Designing a minibinder for an Acinetobacter integrase DNA-binding domain-containing protein

Target sequence: MLTDAQVRKIKPAEKKTKYSDEKGMYLEVTPSGGMYWCMKFRFQGKENIFSIGTYPDTTLAQARRIRDEARLKLKDGINPNEAKKQKKLQVDESTLFRALAMEWMQDRKAIIKEATYLRDLSVFEKDLFPVLGDMPIDQIKGKDVLACAKKIEERGALEMAKRSIPLTGRIFRFSIRKGIIENDPTHT

Starting binder sequence: MSKKEKIFEEIVKVLEKSKDPMARFVLKLAKRGKNTADVWLFAFYALRDLVKENPEASALFKKLKELMKSSGGYFRYPKYMRKLAKEYD

Structure prediction before any mutation:
Amino acid sequence: MLTDAQVRKIKPAEKKTKYSDEKGMYLEVTPSGGMYWCMKFRFQGKENIFSIGTYPDTTLAQARRIRDEARLKLKDGINPNEAKKQKKLQVDESTLFRALAMEWMQDRKAIIKEATYLRDLSVFEKDLFPVLGDMPIDQIKGKDVLACAKKIEERGALEMAKRSIPLTGRIFRFSIRKGIIENDPTHT
Amino acid sequence: MSKKEKIFEEIVKVLEKSKDPMARFVLKLAKRGKNTADVWLFAFYALRDLVKENPEASALFKKLKELMKSSGGYFRYPKYMRKLAKEYD
């Protein structure tokens, strides 16, 4: 169990050295003088290391707090390395093209003919979602839409290709109405 | 068979009783062996529209919402799926 006094007295050695605290946490000190708080843990039968922070910016007390938060995620079956990665990416999944397209399609279900509804679902599922579905709507450019249409043309589905651009444009205009984006990227 | 896979098979059986266009679309994809994130989103909306008319659909929609709210990593877009499930509580 480390104390603040002990940590302040640590000097670099010829080789990387680990100074243990509790619950799998340790301070790793490199020969060059870098000092890193780490937590060793097991997940799904494999040993892993969670990087907590750099001493002195991250104090012993702060490191222990971050360790305890990561251990709570482990108790819930969540890999803390994956949780950290997802937080860093911070994508609002409700702004993904697939999410907005499905929301828009639900608004139209009672309004349009069943044949049109099913044809549009097919274009989304087969041709648009594989390319655009994971993209936040504000990151989609006109070139991305044209690339989708080109792939549809290359498989010989010219009618579907012609429909793909206007259908995508409707999702952009829907997204403008929701205040998520300000401009249709295909409108240049 | 996983909990997610069992629930999907139950959903397919319930949707087979429906004339709803989304239900028919889900069934078409399921026959091709598709079980992607998109198919789950389609299935959610198909069940939602059956809840008032089918007690099995209502019970199953409840199961699906609980799966969507869980922290078990069942879905590719877990924050959106959780938000969507809560919208229909």
């Amino acid at each position: 169990m480390l104390t603040d006094a002990q940590v302040r007295k640590i000097k670099p050695a010829e080789k990387k050295t680990k100074y243990s605290d509790e619950k799998g946490m340790y301070l790793e000190v490199t020969p060059s003088g870098g000092m890193y708080w780490c937590m060793k843990f097991r997940f799904q039968g494999k040993e892993n290391i969670f990087s907590i922070g750099t001493y002195p910016d991250t104090t012993l007390a702060q490191a222990r707090r971050i360790r305890d938060e990561a251990r709570l995620k482990l108790k819930d079956g969540i890999n803390p390395n994956e949780a950290k990665k997802q937080k860093k990416l911070q994508v609002d999944e409700s702004t993904l093209f697939r999410a907005l397209a499905m929301e828009w399609m639900q608004d139209r279900k009672a309004i349009i003919k069943e044949a049109t509804y099913l044809r549009d679902l097919s274009v989304f599922e087969k041709d648009l979602f594989p390319v655009l579905g994971d993209m936040p709507i504000d990151q989609i450019k006109g070139k991305d839409v044209l690339a989708c249409a080109k792939k549809i043309e290359e498989r010989g589905a010219l009618e579907m290709a012609k429909r793909s651009i206007p259908l995508t444009g409707r999702i952009f205009r829907f997204s403008i109405r929701k205040g998520i984006i300000e401009n249709d990227p295909t409108h240049t | 068979m996983s909990k997610k896979e069992k629930i999907f098979e139950e959903i397919v059986k319930v949707l087979e009783k429906s004339k709803d266009p989304m239900a028919r679309f889900v069934l078409k994809l399921a026959k091709r062996g598709k079980n992607t994130a998109d198919v789950w989103l389609f299935a959610f909306y198909a069940l939602r529209d059956l809840v008032k008319e089918n007690p099995e659909a209502s019970a199953l929609f409840k199961k699906l919402k609980e799966l969507m709210k869980s922290s078990g990593g069942y879905f590719r877009y877990p924050k959106y799926m959780r938000k969507l499930a809560k919208e229909y509580d």

The site is a mostly helical face of the target, where nonpolar Met102, Leu118, Leu121 and Phe129 lie among charged Glu93, Arg98, Lys109, Glu114 and Glu125. The 89-residue binder meets it with helices 2, 3 and 5 and nearby loops. Every structure and effect here is computed by comparing predicted complexes, and none is measured. Each step mutates the working design, the best so far, and is judged against it.

1. The binder's Arg24 forms a salt bridge with target Glu114, while its Tyr77 rests on Glu93, Leu96 and Arg98 and hydrogen-bonds to Arg98 and Asp134. Is binding preserved with R24K and Y77N? It is predicted to improve, and both mutations enter the working design. Lys24 keeps the salt bridge and also packs against Glu114, while Asn77 retains only the bond to Asp134. Binder Lys79 gains a salt bridge to Glu93, so shifts elsewhere may help offset the lost ring.

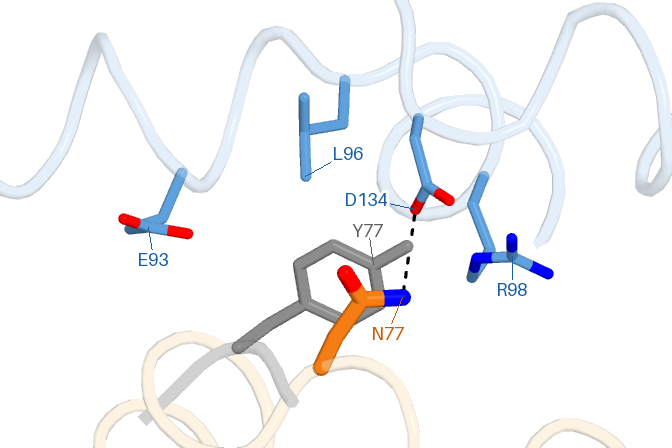
Y77N beside target Glu93, Leu96, Arg98 and Asp134, with the old side chain gray, the new one orange and the target's residues blue. Each close-up shows one of several predicted models, with close polar atoms joined by dashes; the text counts only contacts that most of the models share.

2. Binder Tyr45 lies against target Met102 and Gln106, and binder Lys79 pairs with Glu93. Is a variant with Y45A and K79P worth pursuing? No, predicted binding is far worse, with no reliable placement on the target. Alanine gives up the ring's packing, and proline removes a charge and may distort helix 5. Either could be responsible.

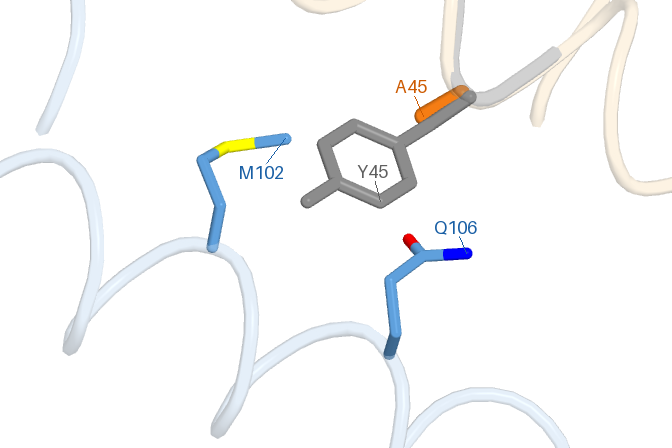
Y45A laid onto the earlier design's pose, with target Met102 and Gln106.

3. Binder Phe42 covers target Met102, Glu125 and Phe129, whereas Lys34 only grazes Glu125 and Lys83 grazes Glu93 and Ser94. Do K34Q, F42N and K83L favor or disfavor binding? They strongly disfavor it in the model, which cannot settle on a complex. F42N is the likeliest cause, since a small polar amide is a poor partner for a largely oily patch.

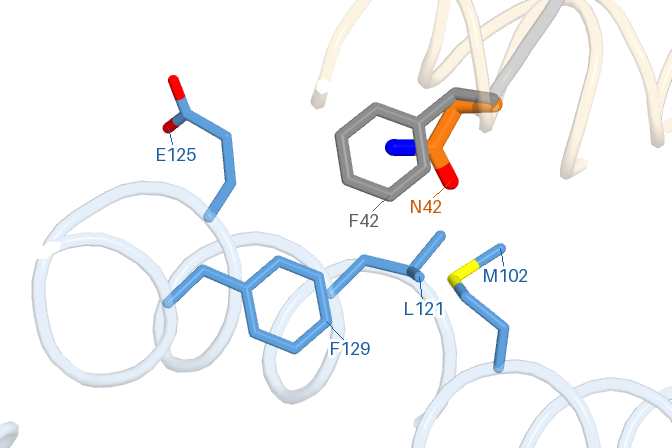
F42N laid onto the earlier design's pose, with target Met102, Leu121, Glu125 and Phe129.

4. Binder Phe25 sits on target Leu118, Leu121, Ser122 and Glu125, Tyr45 on Met102 and Gln106, and Asn77 bonds to Asp134. How do F25G, Y45W and N77I change affinity? They are predicted to lower it sharply, and the docking becomes uncertain. Glycine removes a broad contact and tends to loosen helices, tryptophan may be too bulky, and isoleucine cannot make the side-chain hydrogen bond.

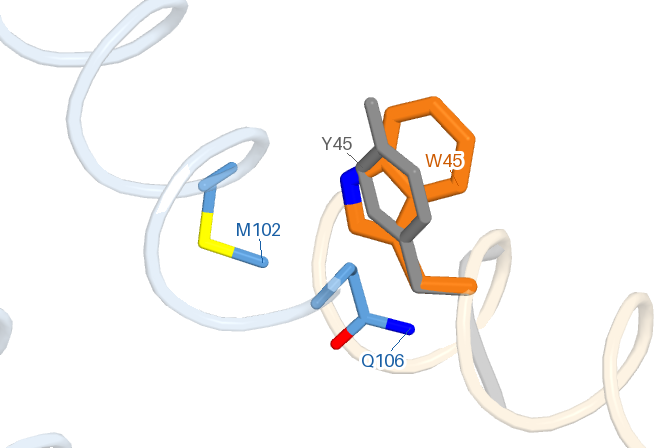
Y45W laid onto the earlier design's pose, with target Met102 and Gln106.

5. In binder helix 5, Tyr80 packs against target Glu93, Arg98 and Ala99, Lys83 brushes Glu93 and Ser94, and Lys86 has no lasting contact. Should we worry about Y80F, K83S and K86N? No, they are expected to enhance binding, and all are kept. Phe80 adds Leu96 to its partners, Ser83 fits against Gln90 and Glu93, and Asn86 hydrogen-bonds to target Gln86. Trimming these side chains may let the helix sit closer.

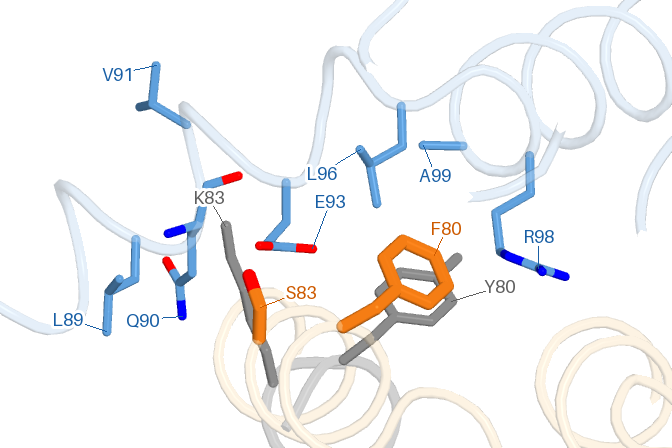
Y80F and K83S with target Leu89, Gln90, Val91, Glu93, Leu96, Arg98 and Ala99.

6. Binder Asp20 makes a salt bridge with target Lys109, Leu41 touches Met102, and Phe42 spans Met102, Leu121, Glu125 and Phe129. How would D20S, L41P and F42M change the interaction? They would weaken it greatly, the model suggests, leaving no trustworthy arrangement. Proline within helix 3 probably disrupts a main binding element, and serine forfeits the charge pair, so little can be concluded about methionine itself.

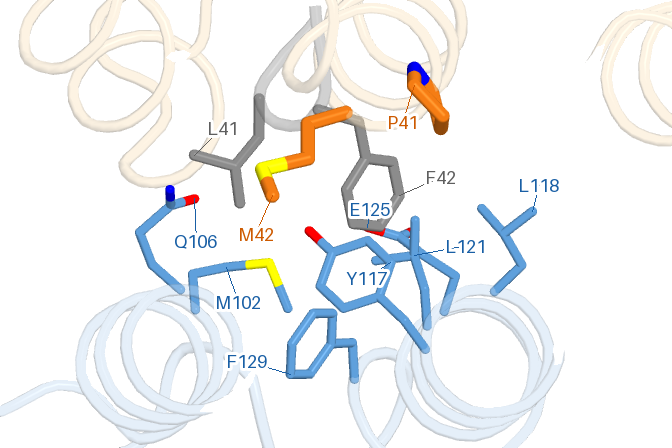
F42M and L41P with target Met102, Gln106, Tyr117, Leu118, Leu121, Glu125 and Phe129.

7. Binder Lys24 pairs with target Glu114, Phe42 covers the patch around Met102, and Arg76 sits near the similarly charged Arg98. Does binding survive K24R, F42T and R76I? No, it is predicted to fall steeply, and the complex is poorly defined. Threonine may be too small and polar for the patch, outweighing any relief from removing the repulsion with Arg98.

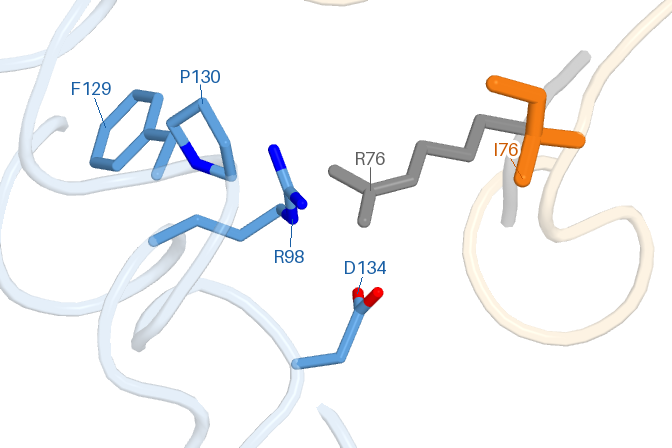
R76I laid onto the earlier design's pose, with target Arg98, Phe129, Pro130 and Asp134.

8. Binder Met22 nestles against target Met102 and Leu121, and Arg76 is still close to Arg98. Are M22F and R76E worth pursuing? No, modelled binding is much poorer, without a dependable docking. Glutamate would seem to suit Arg98, so one possibility is that the rigid phenylalanine ring crowds a space that flexible methionine fits.

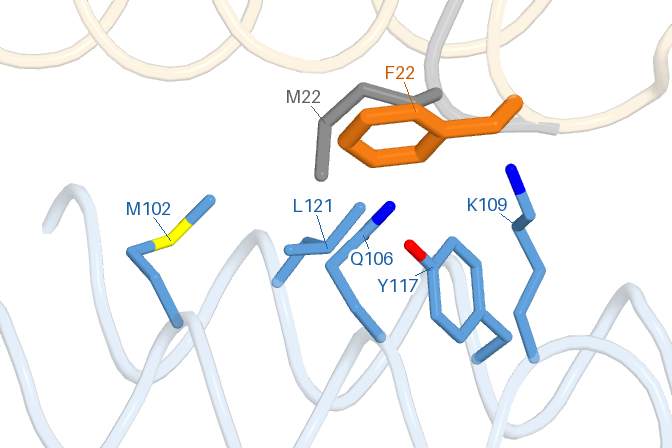
M22F laid onto the earlier design's pose, with target Met102, Gln106, Lys109, Tyr117 and Leu121.

9. Binder Phe25 lies across target Leu118, Leu121, Ser122 and Glu125, while Val51 makes no consistent contact. Do F25Y and V51A favor or disfavor binding? They do neither appreciably in the prediction, so the working design stands. Tyr25 preserves the ring's packing and adds a hydrogen bond to Glu125. That bond may only repay the cost of taking the polar groups out of water.

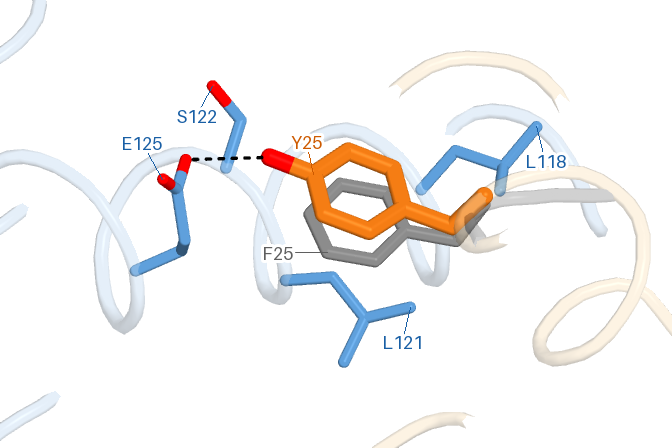
F25Y with target Leu118, Leu121, Ser122 and Glu125.

10. Along binder helix 2, Met22 touches target Met102 and Leu121, Phe25 covers its usual partners from Leu118 to Glu125, and Leu29 leans on Glu125. What do M22N, F25Y and L29R do to affinity? They are predicted to raise it, and all are carried forward. Asn22 hydrogen-bonds to Gln106 and Tyr117, Tyr25 bonds to Glu125, and Arg29 forms a salt bridge with Glu125 despite lying near Lys126. Since F25Y brought no clear gain in step 9, the new polar pairings at 22 and 29 are the likelier contributors.

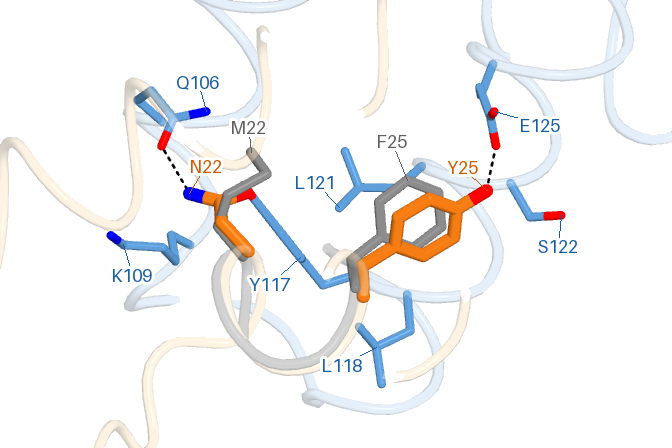
F25Y and M22N with target Gln106, Lys109, Tyr117, Leu118, Leu121, Ser122 and Glu125.

11. Binder Lys24 holds its salt bridge to target Glu114, and Thr36 hydrogen-bonds to Glu125. Should we worry about K24E and T36A? Yes, binding is predicted to worsen greatly. Glu24 touches Leu118 but puts a negative charge beside Glu114, and Ala36 hardly reaches Glu125. Turning attraction into repulsion while losing a hydrogen bond plausibly explains the drop.

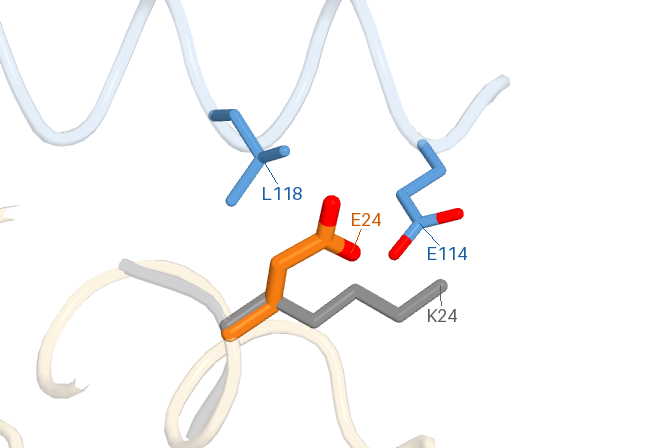
K24E with target Glu114 and Leu118.

12. Binder Asp20 pairs with target Lys109, Pro21 rests on Lys109 and Tyr117, and Phe80 packs against Glu93, Arg98 and Ala99. How would D20T, P21G and F80L alter the interaction? They are expected to weaken it severely, and no convincing complex emerges. Losing the charge, loosening the start of helix 2 and removing an aromatic ring could each contribute.

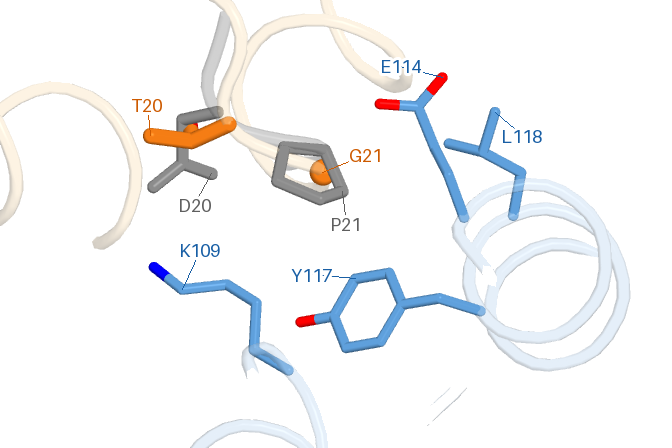
P21G and D20T laid onto the earlier design's pose, with target Lys109, Glu114, Tyr117 and Leu118.

13. Binder Lys24 and Asp49 form salt bridges with target Glu114 and Lys109, respectively, and Arg48 skims Gln106. Is binding preserved with K24R, R48K and D49T? No, the model has it much reduced. None of the new residues keeps a stable contact, and binder Asn86 loses its bond to Gln86. Threonine cannot replace aspartate's charge, and although arginine at 24 reaches Glu114 in the starting design, it does not here.

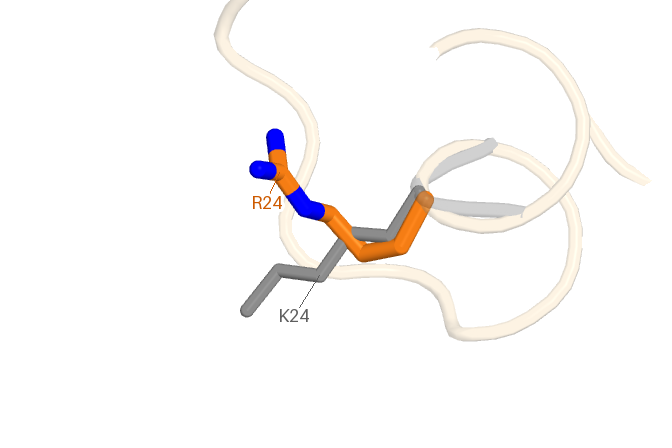
K24R with the old binder laid onto the new pose, where no target residue is close enough to be drawn.

14. Binder Pro21 contacts target Lys109 and Tyr117, and Phe42 contacts Met102, Leu121, Glu125 and Phe129. Is a variant with P21L and F42I worth pursuing? Yes, it is predicted to bind better and becomes the working design. Leu21 also reaches Glu114, while Ile42 gives up Phe129 but holds the rest. Binder Val39 now packs against Glu125 and Arg29 against Lys126, hinting that a compact nonpolar residue at 42 lets its neighbors draw closer.

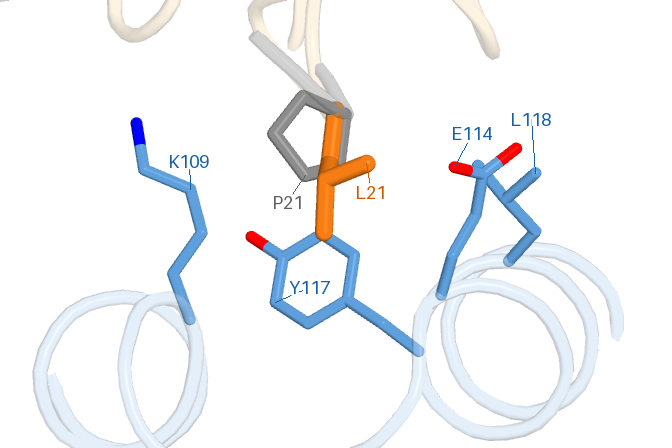
P21L with target Lys109, Glu114, Tyr117 and Leu118.

15. Binder Leu21 lies on target Lys109, Glu114 and Tyr117, Thr36 bonds to Glu125, and Lys79 now rests on Leu89. Do L21P, T36S and K79R favor or disfavor binding? They heavily disfavor it in the prediction. Pro21 has the same partners as leucine and Ser36 keeps the hydrogen bond, while Arg79 leaves Leu89 and only brushes Glu93. These modest contact changes do not explain so large a loss.

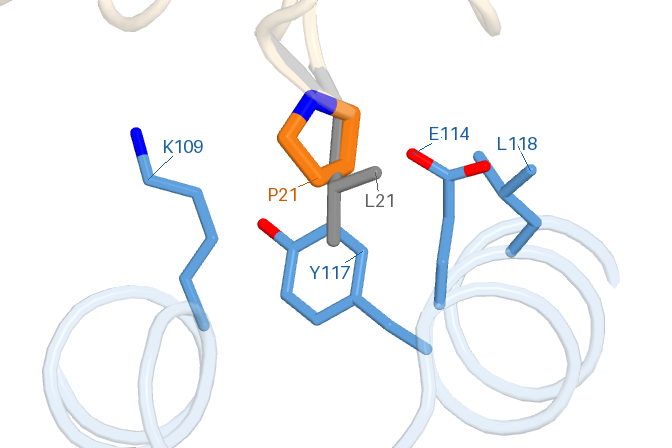
L21P with target Lys109, Glu114, Tyr117 and Leu118.

16. Binder Asp49 forms a salt bridge with target Lys109, and Glu87 lightly touches Gln90. How do D49E and E87Q change affinity? Predicted affinity is about the same, and neither mutation is kept. The longer Glu49 only grazes Lys109, and Gln87 remains peripheral. Binder Asp20 gains packing against Lys109, which may compensate for the lost bridge.

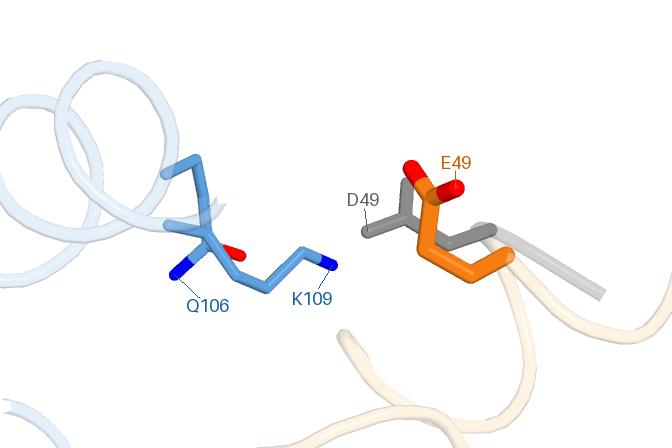
D49E with target Gln106 and Lys109.

The best design overall comes from step 14. It carries P21L, M22N, R24K, F25Y, L29R, F42I, Y77N, Y80F, K83S and K86N, and is predicted to bind far better than the start, with a confidently modelled interface.

Final binder sequence: MSKKEKIFEEIVKVLEKSKDLNAKYVLKRAKRGKNTADVWLIAFYALRDLVKENPEASALFKKLKELMKSSGGYFRNPKFMRSLANEYD

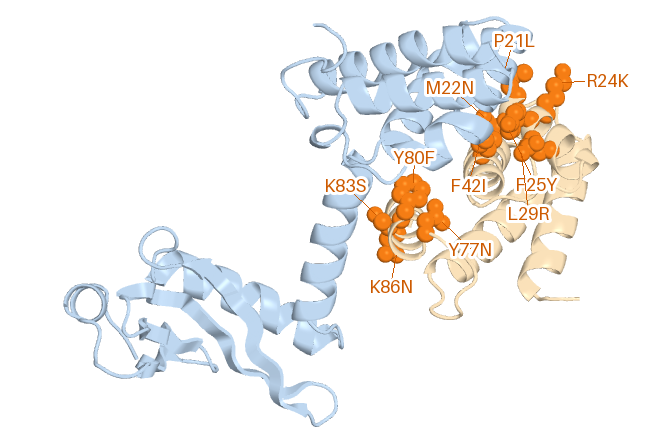
The whole final complex, with the target pale blue, the binder pale orange and side chains that differ from the start as orange spheres.

What does this target want from a binder? The predictions favor a nonpolar center over target Met102, Leu118 and Leu121, supplied by an aromatic ring at binder position 25, leucine at 41, isoleucine or phenylalanine at 42 and tyrosine at 45. On either side, they favor binder Leu21 against Tyr117 and Phe80 against Arg98 and Ala99, with the short polar Ser83 and Asn86 along helix 5.

Around that center, the favored designs match the target's charges. Acidic binder residues at 20 and 49 face Lys109, Asp38 faces Arg98, and Lys24 faces Glu114. Binder Tyr25, Arg29 and Thr36 converge on Glu125, while Asn22 bonds to Gln106 and Tyr117.

The predictions argue against a negative charge at binder position 24, small polar residues at 42, stripping the ring from 25 or 45, and proline at 41 or 79. Because every step combines mutations, these preferences are inferences, and no single substitution is tested alone.